Interviewer: The target is a ParB/Sulfiredoxin domain-containing protein from Erysipelotrichaceae, possibly just one domain of it.

Target sequence: MINKKVHISKIHFTYVESEALIDSIAKRGVAIAVQVNMHDDYYECVDGNKRLTACKILSLQDKKFEMVPVMIMNDYSKAGSAFWGNTQNKH

Starting design, a 65-residue minibinder: SRGERRLVRLSRIAARRVRNEEQLERMKALVPDMAQHFGVSEAFHAEVLAEVTPMAEAIIARANQ

A model of the two together, with the target as the first chain:
């Protein structure tokens, strides 16, 4: 799992509104990183649609909300898999 | 449709948070972005913009009093 901040334009998500969560994030920020899967040129939201919706709305007032804390769920590694599978030899 | 209802609700939420002209312009960019996500027609999201723009303008005017 990798934790970092990602610009919201790179995250594909479903808009799900929660006014209470929007108000909470406006005051406190995003406390729990949004869970995403990383693809070649975008991130796919796995969990956190309401948080992302809140950030999108709040970004009209403050651009800091465009940068979203994410946890990358699928980036344990193709390099690690290649390491573990180092005997894949096609004869 | 559900996409239309969600767009209206989200757009009204956004409009209520606008406080100045820069934020109004950002709201005007946000509404079409959300409309594309919900797959609603350009005619419908133009109607939504026509509804929420005066709401945001009234808020800006009140804030300047």

How does the design sit?

Designer: All the structures and binding effects here are inferred by computation, not measured. Two binder helices meet the target. On the first, Arg6 and Arg9 form salt bridges with target Glu17, and Arg16 with target Glu19, while Leu10 and Ile13 pack along the same stretch. Binder Arg17 pairs with target Asp23, lies against Ile22 and Leu58, and hydrogen-bonds to Gln61.

On the second helix, Gln23 and Arg26 rest on target Leu60, and Leu30 on target Lys56 and Ile57. Binder Asp33 links to target Lys56 and Tyr15, and binder Met34, His37 and Phe38 gather around that tyrosine.

Interviewer: The first candidate carries R17T, R19S and Q23W. Which way does affinity move?

Designer: Sharply downward, by prediction. No reliable pose emerges, so the new contacts are unknown. Threonine is probably too short to replace binder Arg17's reach to target Asp23, but the bulky tryptophan where Gln23 meets target Leu60 and Gln61 could also matter. Binder Arg19, in a loop, only grazes the target.

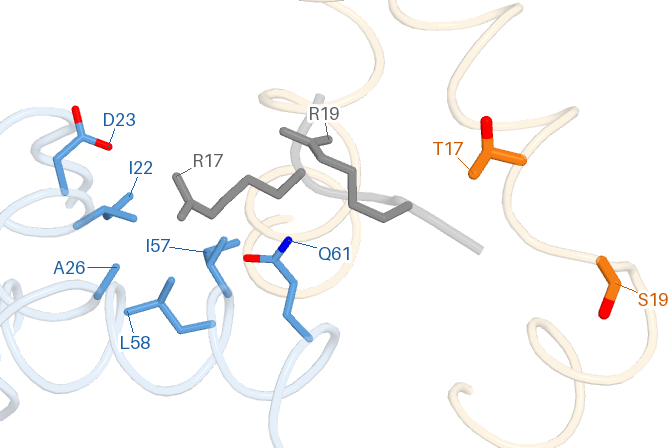
R17T and R19S overlaid on the earlier pose near target Ile22, Asp23 and Gln61, with old side chains gray, new ones orange and target residues blue. Throughout, dashed lines are the polar contacts of just the one model drawn; only those that persist from model to model count as bonds in the text.

Interviewer: Are L10H, R17Y and H37Y deleterious to binding?

Designer: Yes, they are predicted to be. Binder Tyr17 packs well, adding target Ile57, but offers Asp23 a neutral hydrogen bond in place of a salt bridge. Binder His10 bonds to the backbone of target Glu17 and leaves Tyr15, while Tyr37 adds a bond to target Thr14. Binder Asp33 also loses target Lys56. The new hydrogen bonds may not repay the lost charge pairs.

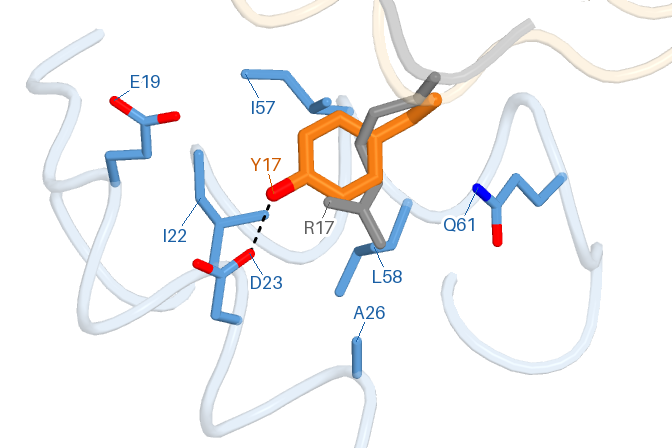
R17Y beside target Ile22, Asp23, Ile57, Leu58 and Gln61.

Interviewer: What is your best estimate for R6F, R26W and H37L: do they strengthen, weaken or preserve binding?

Designer: They weaken it greatly, by this estimate, leaving no trustworthy placement. Phenylalanine cannot reproduce binder Arg6's salt bridge to target Glu17. The other substitutions disturb Arg26's bond to the target's Leu60 backbone and His37's seat against target Thr14 and Tyr15. Any of these could contribute.

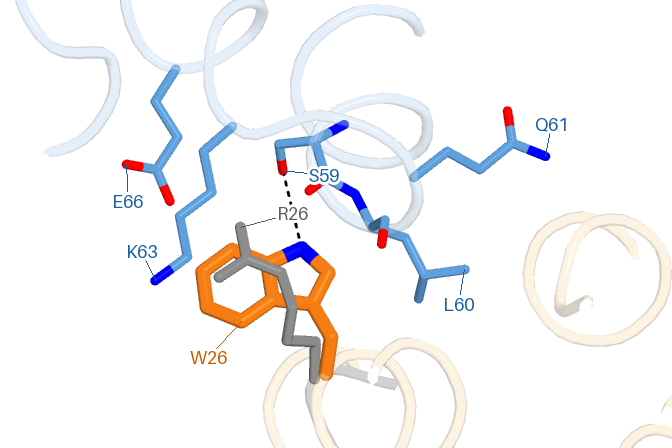
R26W with target Leu60, Gln61 and Lys63.

Interviewer: Give me a call on A14L, R17Q and D33S: keep, cut or indifferent?

Designer: Cut; predicted binding is far worse. Binder Leu14 reaches target Ile57 and Leu60, which alanine only brushes, and binder Glu22 picks up target Lys63. But Gln17 retains only target Gln61, and the short Ser33 loses target Lys56 and its bond to Tyr15. Those losses seem to outweigh the gains.

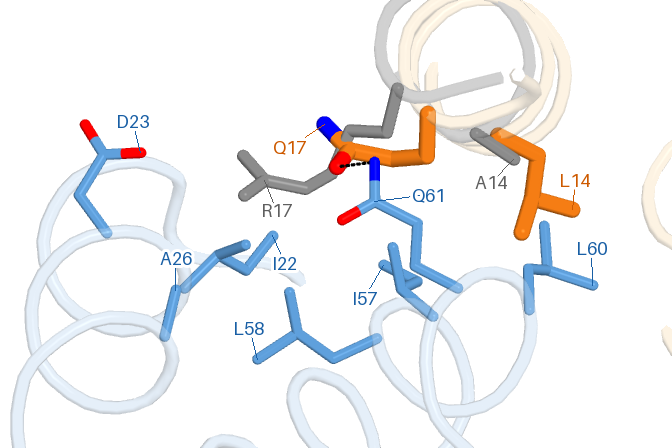
R17Q and A14L near target Asp23, Ile57, Leu60 and Gln61.

Interviewer: Do R26T, M34Y and F38L give better affinity than the incumbent has?

Designer: No, poorer affinity is expected. Binder Thr26 still touches target Leu60 but loses the hydrogen bond to its backbone. Binder Tyr34 packs against target Tyr15 as methionine does, whereas Leu38 hardly reaches it. Removing Arg26's positive charge from beside target Lys63 might look helpful, but it does not rescue this combination.

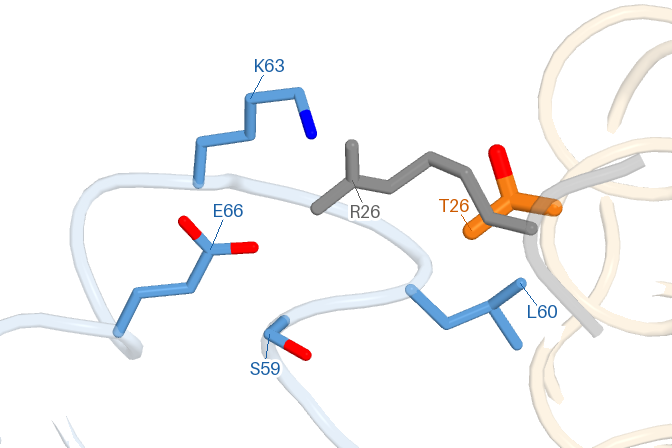
R26T near target Leu60 and Lys63.

Interviewer: Any binding penalty from R6T, I13K and H37V?

Designer: Yes, a predicted penalty. Binder Lys13 pairs with target Glu17 and Glu19, but Thr6 gives up arginine's bridge to Glu17, and binder Arg16 loses Glu19. The lysine may simply be taking over existing partners. Binder Val37 also loses target Thr14, and Asp33's bridge to target Lys56 disappears.

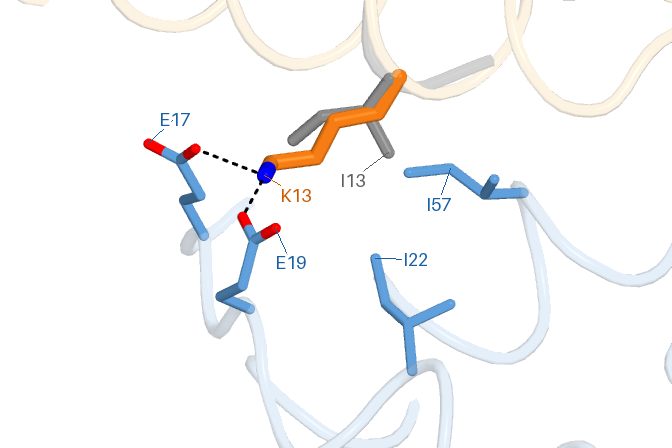
I13K beside target Glu17 and Glu19.

Interviewer: Where does affinity go with A14K, R26A and M34Y?

Designer: Far downward in the prediction, with no dependable pose. Lysine at binder position 14 would put a charge near the target's hydrophobic Ile57 and Leu60, and alanine cannot make Arg26's bond to the Leu60 backbone. Both are plausible costs. M34Y has appeared in a candidate that holds its pose, though its own effect remains unknown.

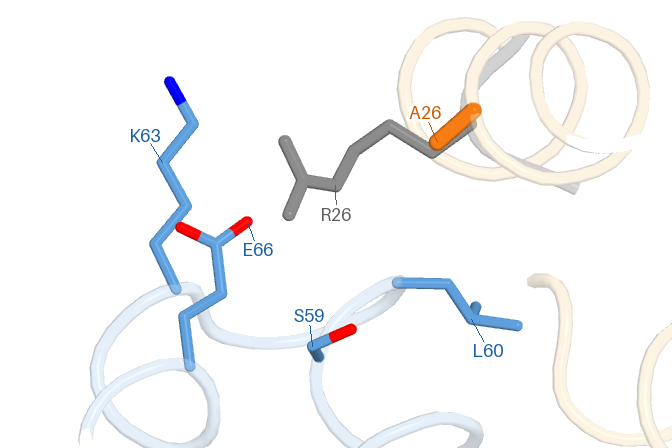
R26A overlaid on the earlier pose near target Leu60 and Lys63.

Interviewer: Would R6K, R9Y and R16A harm binding?

Designer: Yes, the model finds them harmful. Binder Lys6 keeps its charge but scarcely reaches target Glu17. Tyr9 packs against that glutamate and hydrogen-bonds to target Glu19, while Ala16 has no lasting contact. The original salt bridges to both acids are gone, which likely explains the decline.

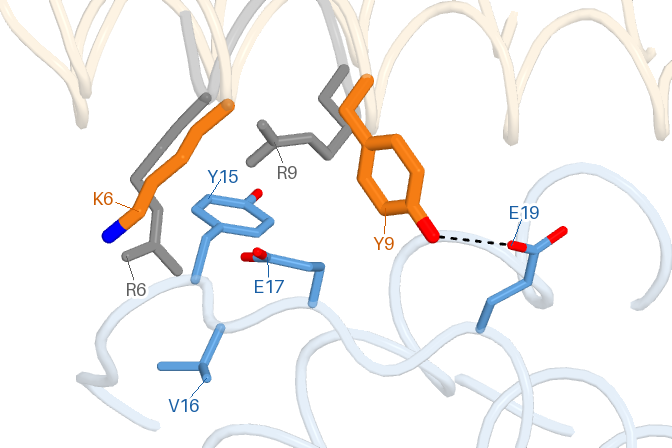
R9Y and R6K near target Tyr15, Glu17 and Glu19.

Interviewer: How do you estimate V8T, D33E and E42P affect binding?

Designer: They strengthen it, by this estimate, and the candidate becomes the incumbent. Binder Glu33 keeps the salt bridge to target Lys56, though aspartate's hydrogen bond to Tyr15 is absent. Its extra length may suit that bridge. Positions 8 and 42, on the binder's first and third helices, make no steady target contact before or after. The contacts do not explain the gain, and no single substitution can claim it.

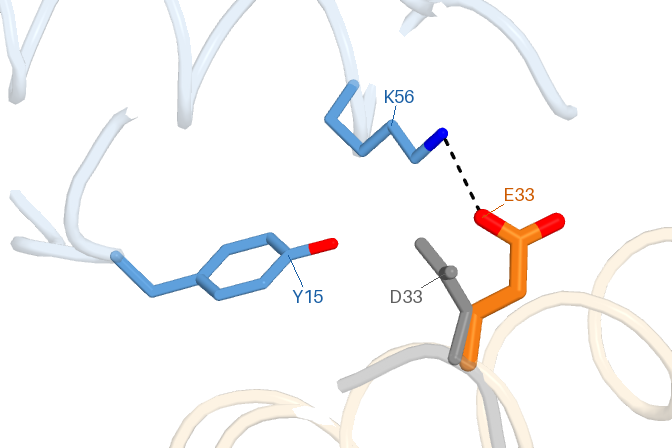
D33E with target Tyr15 and Lys56.

Interviewer: Keep or cut R16H, R17Y and R19N?

Designer: Cut; modelled binding worsens against the new incumbent. Binder His16 loses target Glu19, and Tyr17 again trades the Asp23 salt bridge for a hydrogen bond and broader packing. Asn19, like the arginine, only skims target Gln61. Binder Val18 and Met27 gain contact with target Leu60, apparently too little to offset the lost charges.

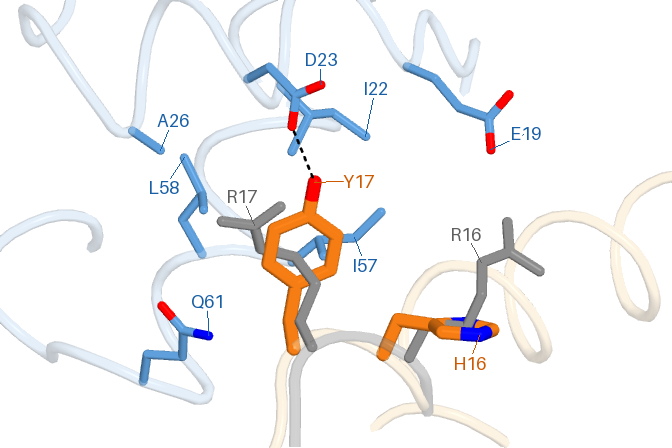
R17Y and R16H near target Glu19, Ile22, Asp23 and Gln61.

Interviewer: Does a candidate with I13Y, R17E and F38L beat the incumbent's affinity?

Designer: No, its predicted affinity is much poorer. Glutamate at binder position 17 retains only the backbone bond to target Gln61, and brings a negative charge toward target Asp23. That reversal is the likeliest cause, although it is not isolated. Binder Tyr13 adds packing with target Ile22, and Leu38 still meets target Tyr15.

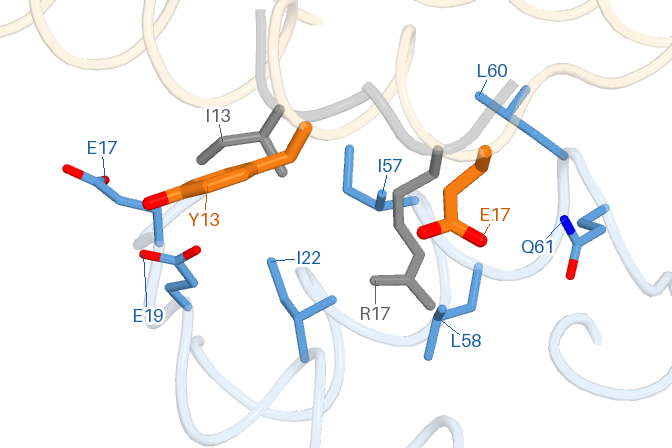
R17E and I13Y near target Glu17, Glu19, Ile22 and Gln61.

Interviewer: Is there a binding cost to L7F, P32A and Q36R?

Designer: None; the prediction is a bonus, and all three carry forward in the new incumbent. None of these positions steadily touches the target, before or after. Binder Arg6 gains packing against target Glu17, but contacts explain little else. Replacing Pro32 could steady the second helix, since alanine supplies the backbone hydrogen bond that proline lacks. That is only an inference.

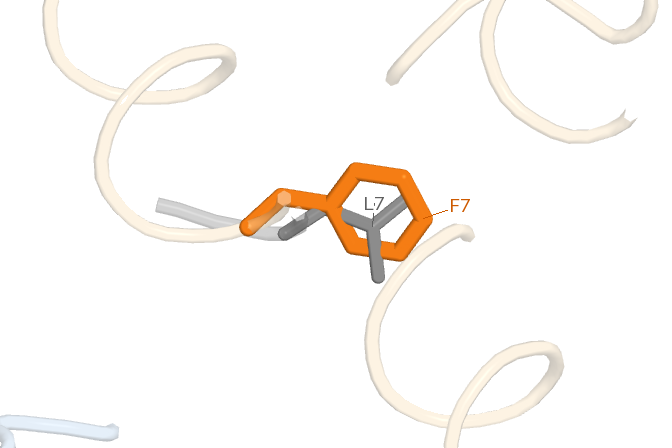
L7F, with no target residue close enough to be drawn.

Interviewer: In which direction do L10D, R17N and V18F shift affinity?

Designer: Steeply downward, as computed, and the pose becomes uncertain. Aspartate puts a negative charge where binder Leu10 packs against target Tyr15 and the acidic Glu17. Asparagine lacks binder Arg17's length and charge. Phe18 adds bulk in a loop that only brushes target Leu60. Their effects cannot be separated.

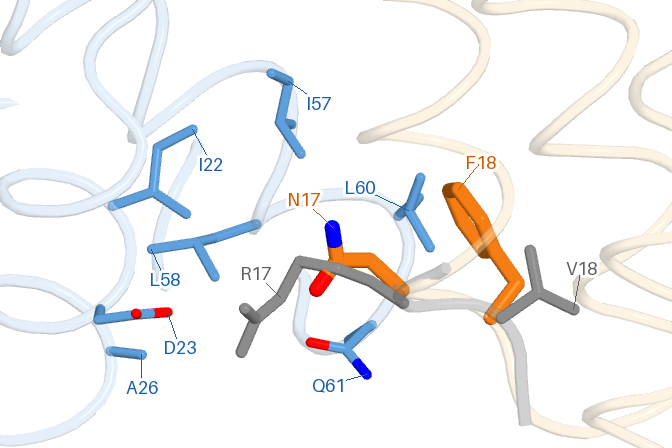
R17N and V18F overlaid on the earlier pose near target Asp23, Leu60 and Gln61.

Interviewer: Are R9H, I13Y and R17W detrimental?

Designer: Yes, severely so in the prediction. Binder Trp17 covers target Ile22, Ile57 and Leu58 but has no link to Asp23. Target Glu17 fares badly too: binder His9 offers a hydrogen bond instead of a salt bridge, Tyr13 leaves it for Ile22, and Arg6 lets go. Aromatic packing seems a poor exchange for charge pairing here.

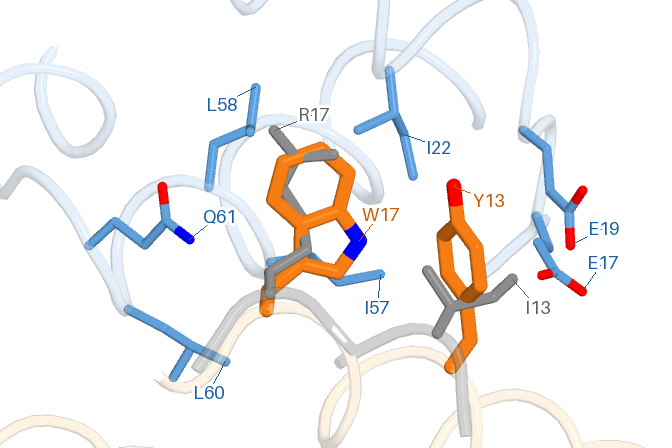
R17W and I13Y near target Glu19, Ile22, Ile57 and Leu58.

Interviewer: Your estimate for I13N, R26V and E33M: stronger, weaker or unchanged?

Designer: Much weaker, by this estimate, with no convincing pose to inspect. Asparagine makes binder position 13 polar where isoleucine now also packs against target Ile57. Valine cannot supply Arg26's side-chain hydrogen bond. Methionine removes the acid of binder Glu33, which in this incumbent engages both target Lys56 and Tyr15. The damage may be spread across both helices.

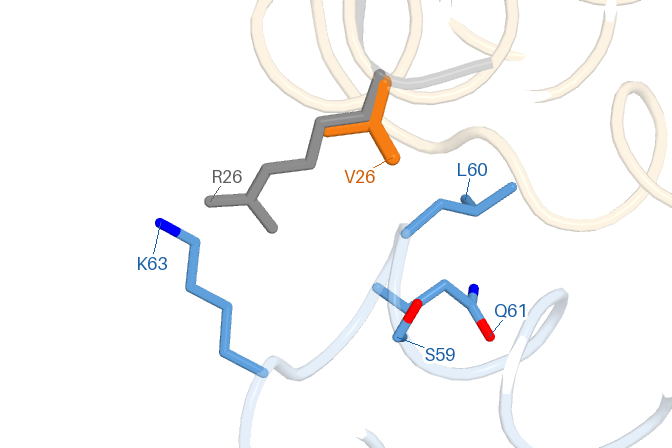
R26V overlaid on the earlier pose near target Leu60 and Lys63.

Interviewer: What is your call on R6N, H37M and F38N?

Designer: Cut; binding is expected to be far worse. Binder Asn6 bonds to the backbone of target Tyr15 but loses Glu17. Met37 keeps Tyr15 and drops target Thr14, while Asn38 has no stable contact. Binder Leu30 gains contact with Tyr15, but probably cannot make up for the lost aromatic ring and salt bridge.

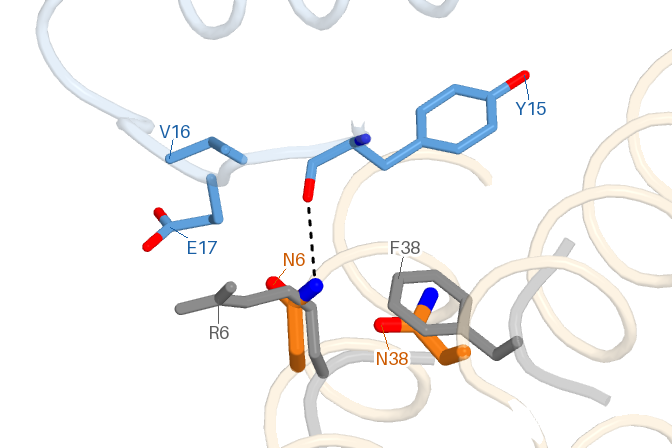
R6N and F38N near target Tyr15 and Glu17.

Interviewer: Which design comes out best overall?

Designer: The one combining V8T, D33E and E42P with L7F, P32A and Q36R. It is predicted to bind far better than the start, with a confidently modelled interface.

Final sequence: SRGERRFTRLSRIAARRVRNEEQLERMKALVAEMARHFGVSPAFHAEVLAEVTPMAEAIIARANQ

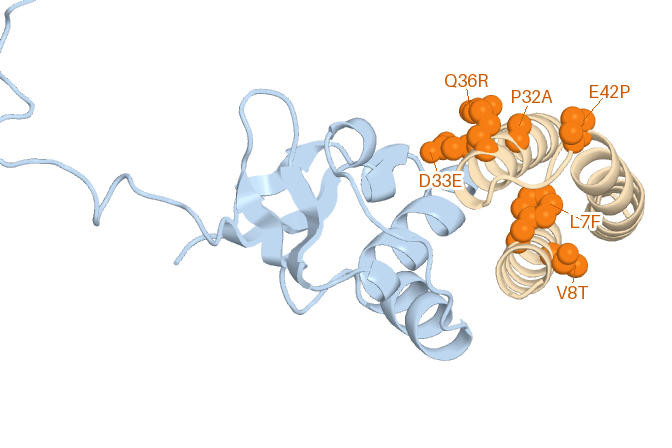
The whole final complex, with the target pale blue, the binder pale orange and side chains that differ from the start as orange spheres.

Interviewer: What does this target want from a binder?

Designer: The predictions favor arginines at binder positions 6, 9 and 16, facing target Glu17 and Glu19, and at 17, where a long, positive side chain both pairs with Asp23 and packs against Ile22 and Leu58. They favor an acid at 33 for target Lys56, and Gln23 and Arg26 against target Leu60. Hydrophobic Leu10, Ile13 and Leu30 line the interface, with Met34, His37 and Phe38 around target Tyr15.

Since substitutions come in groups, these preferences are inferred from combinations. The predictions argue against trading salt bridges for bulk, shortening the long contact residues, or adding negative charge near the target's acids. They favor preserving the interface chemistry while varying positions outside it, perhaps to support the helices that present it.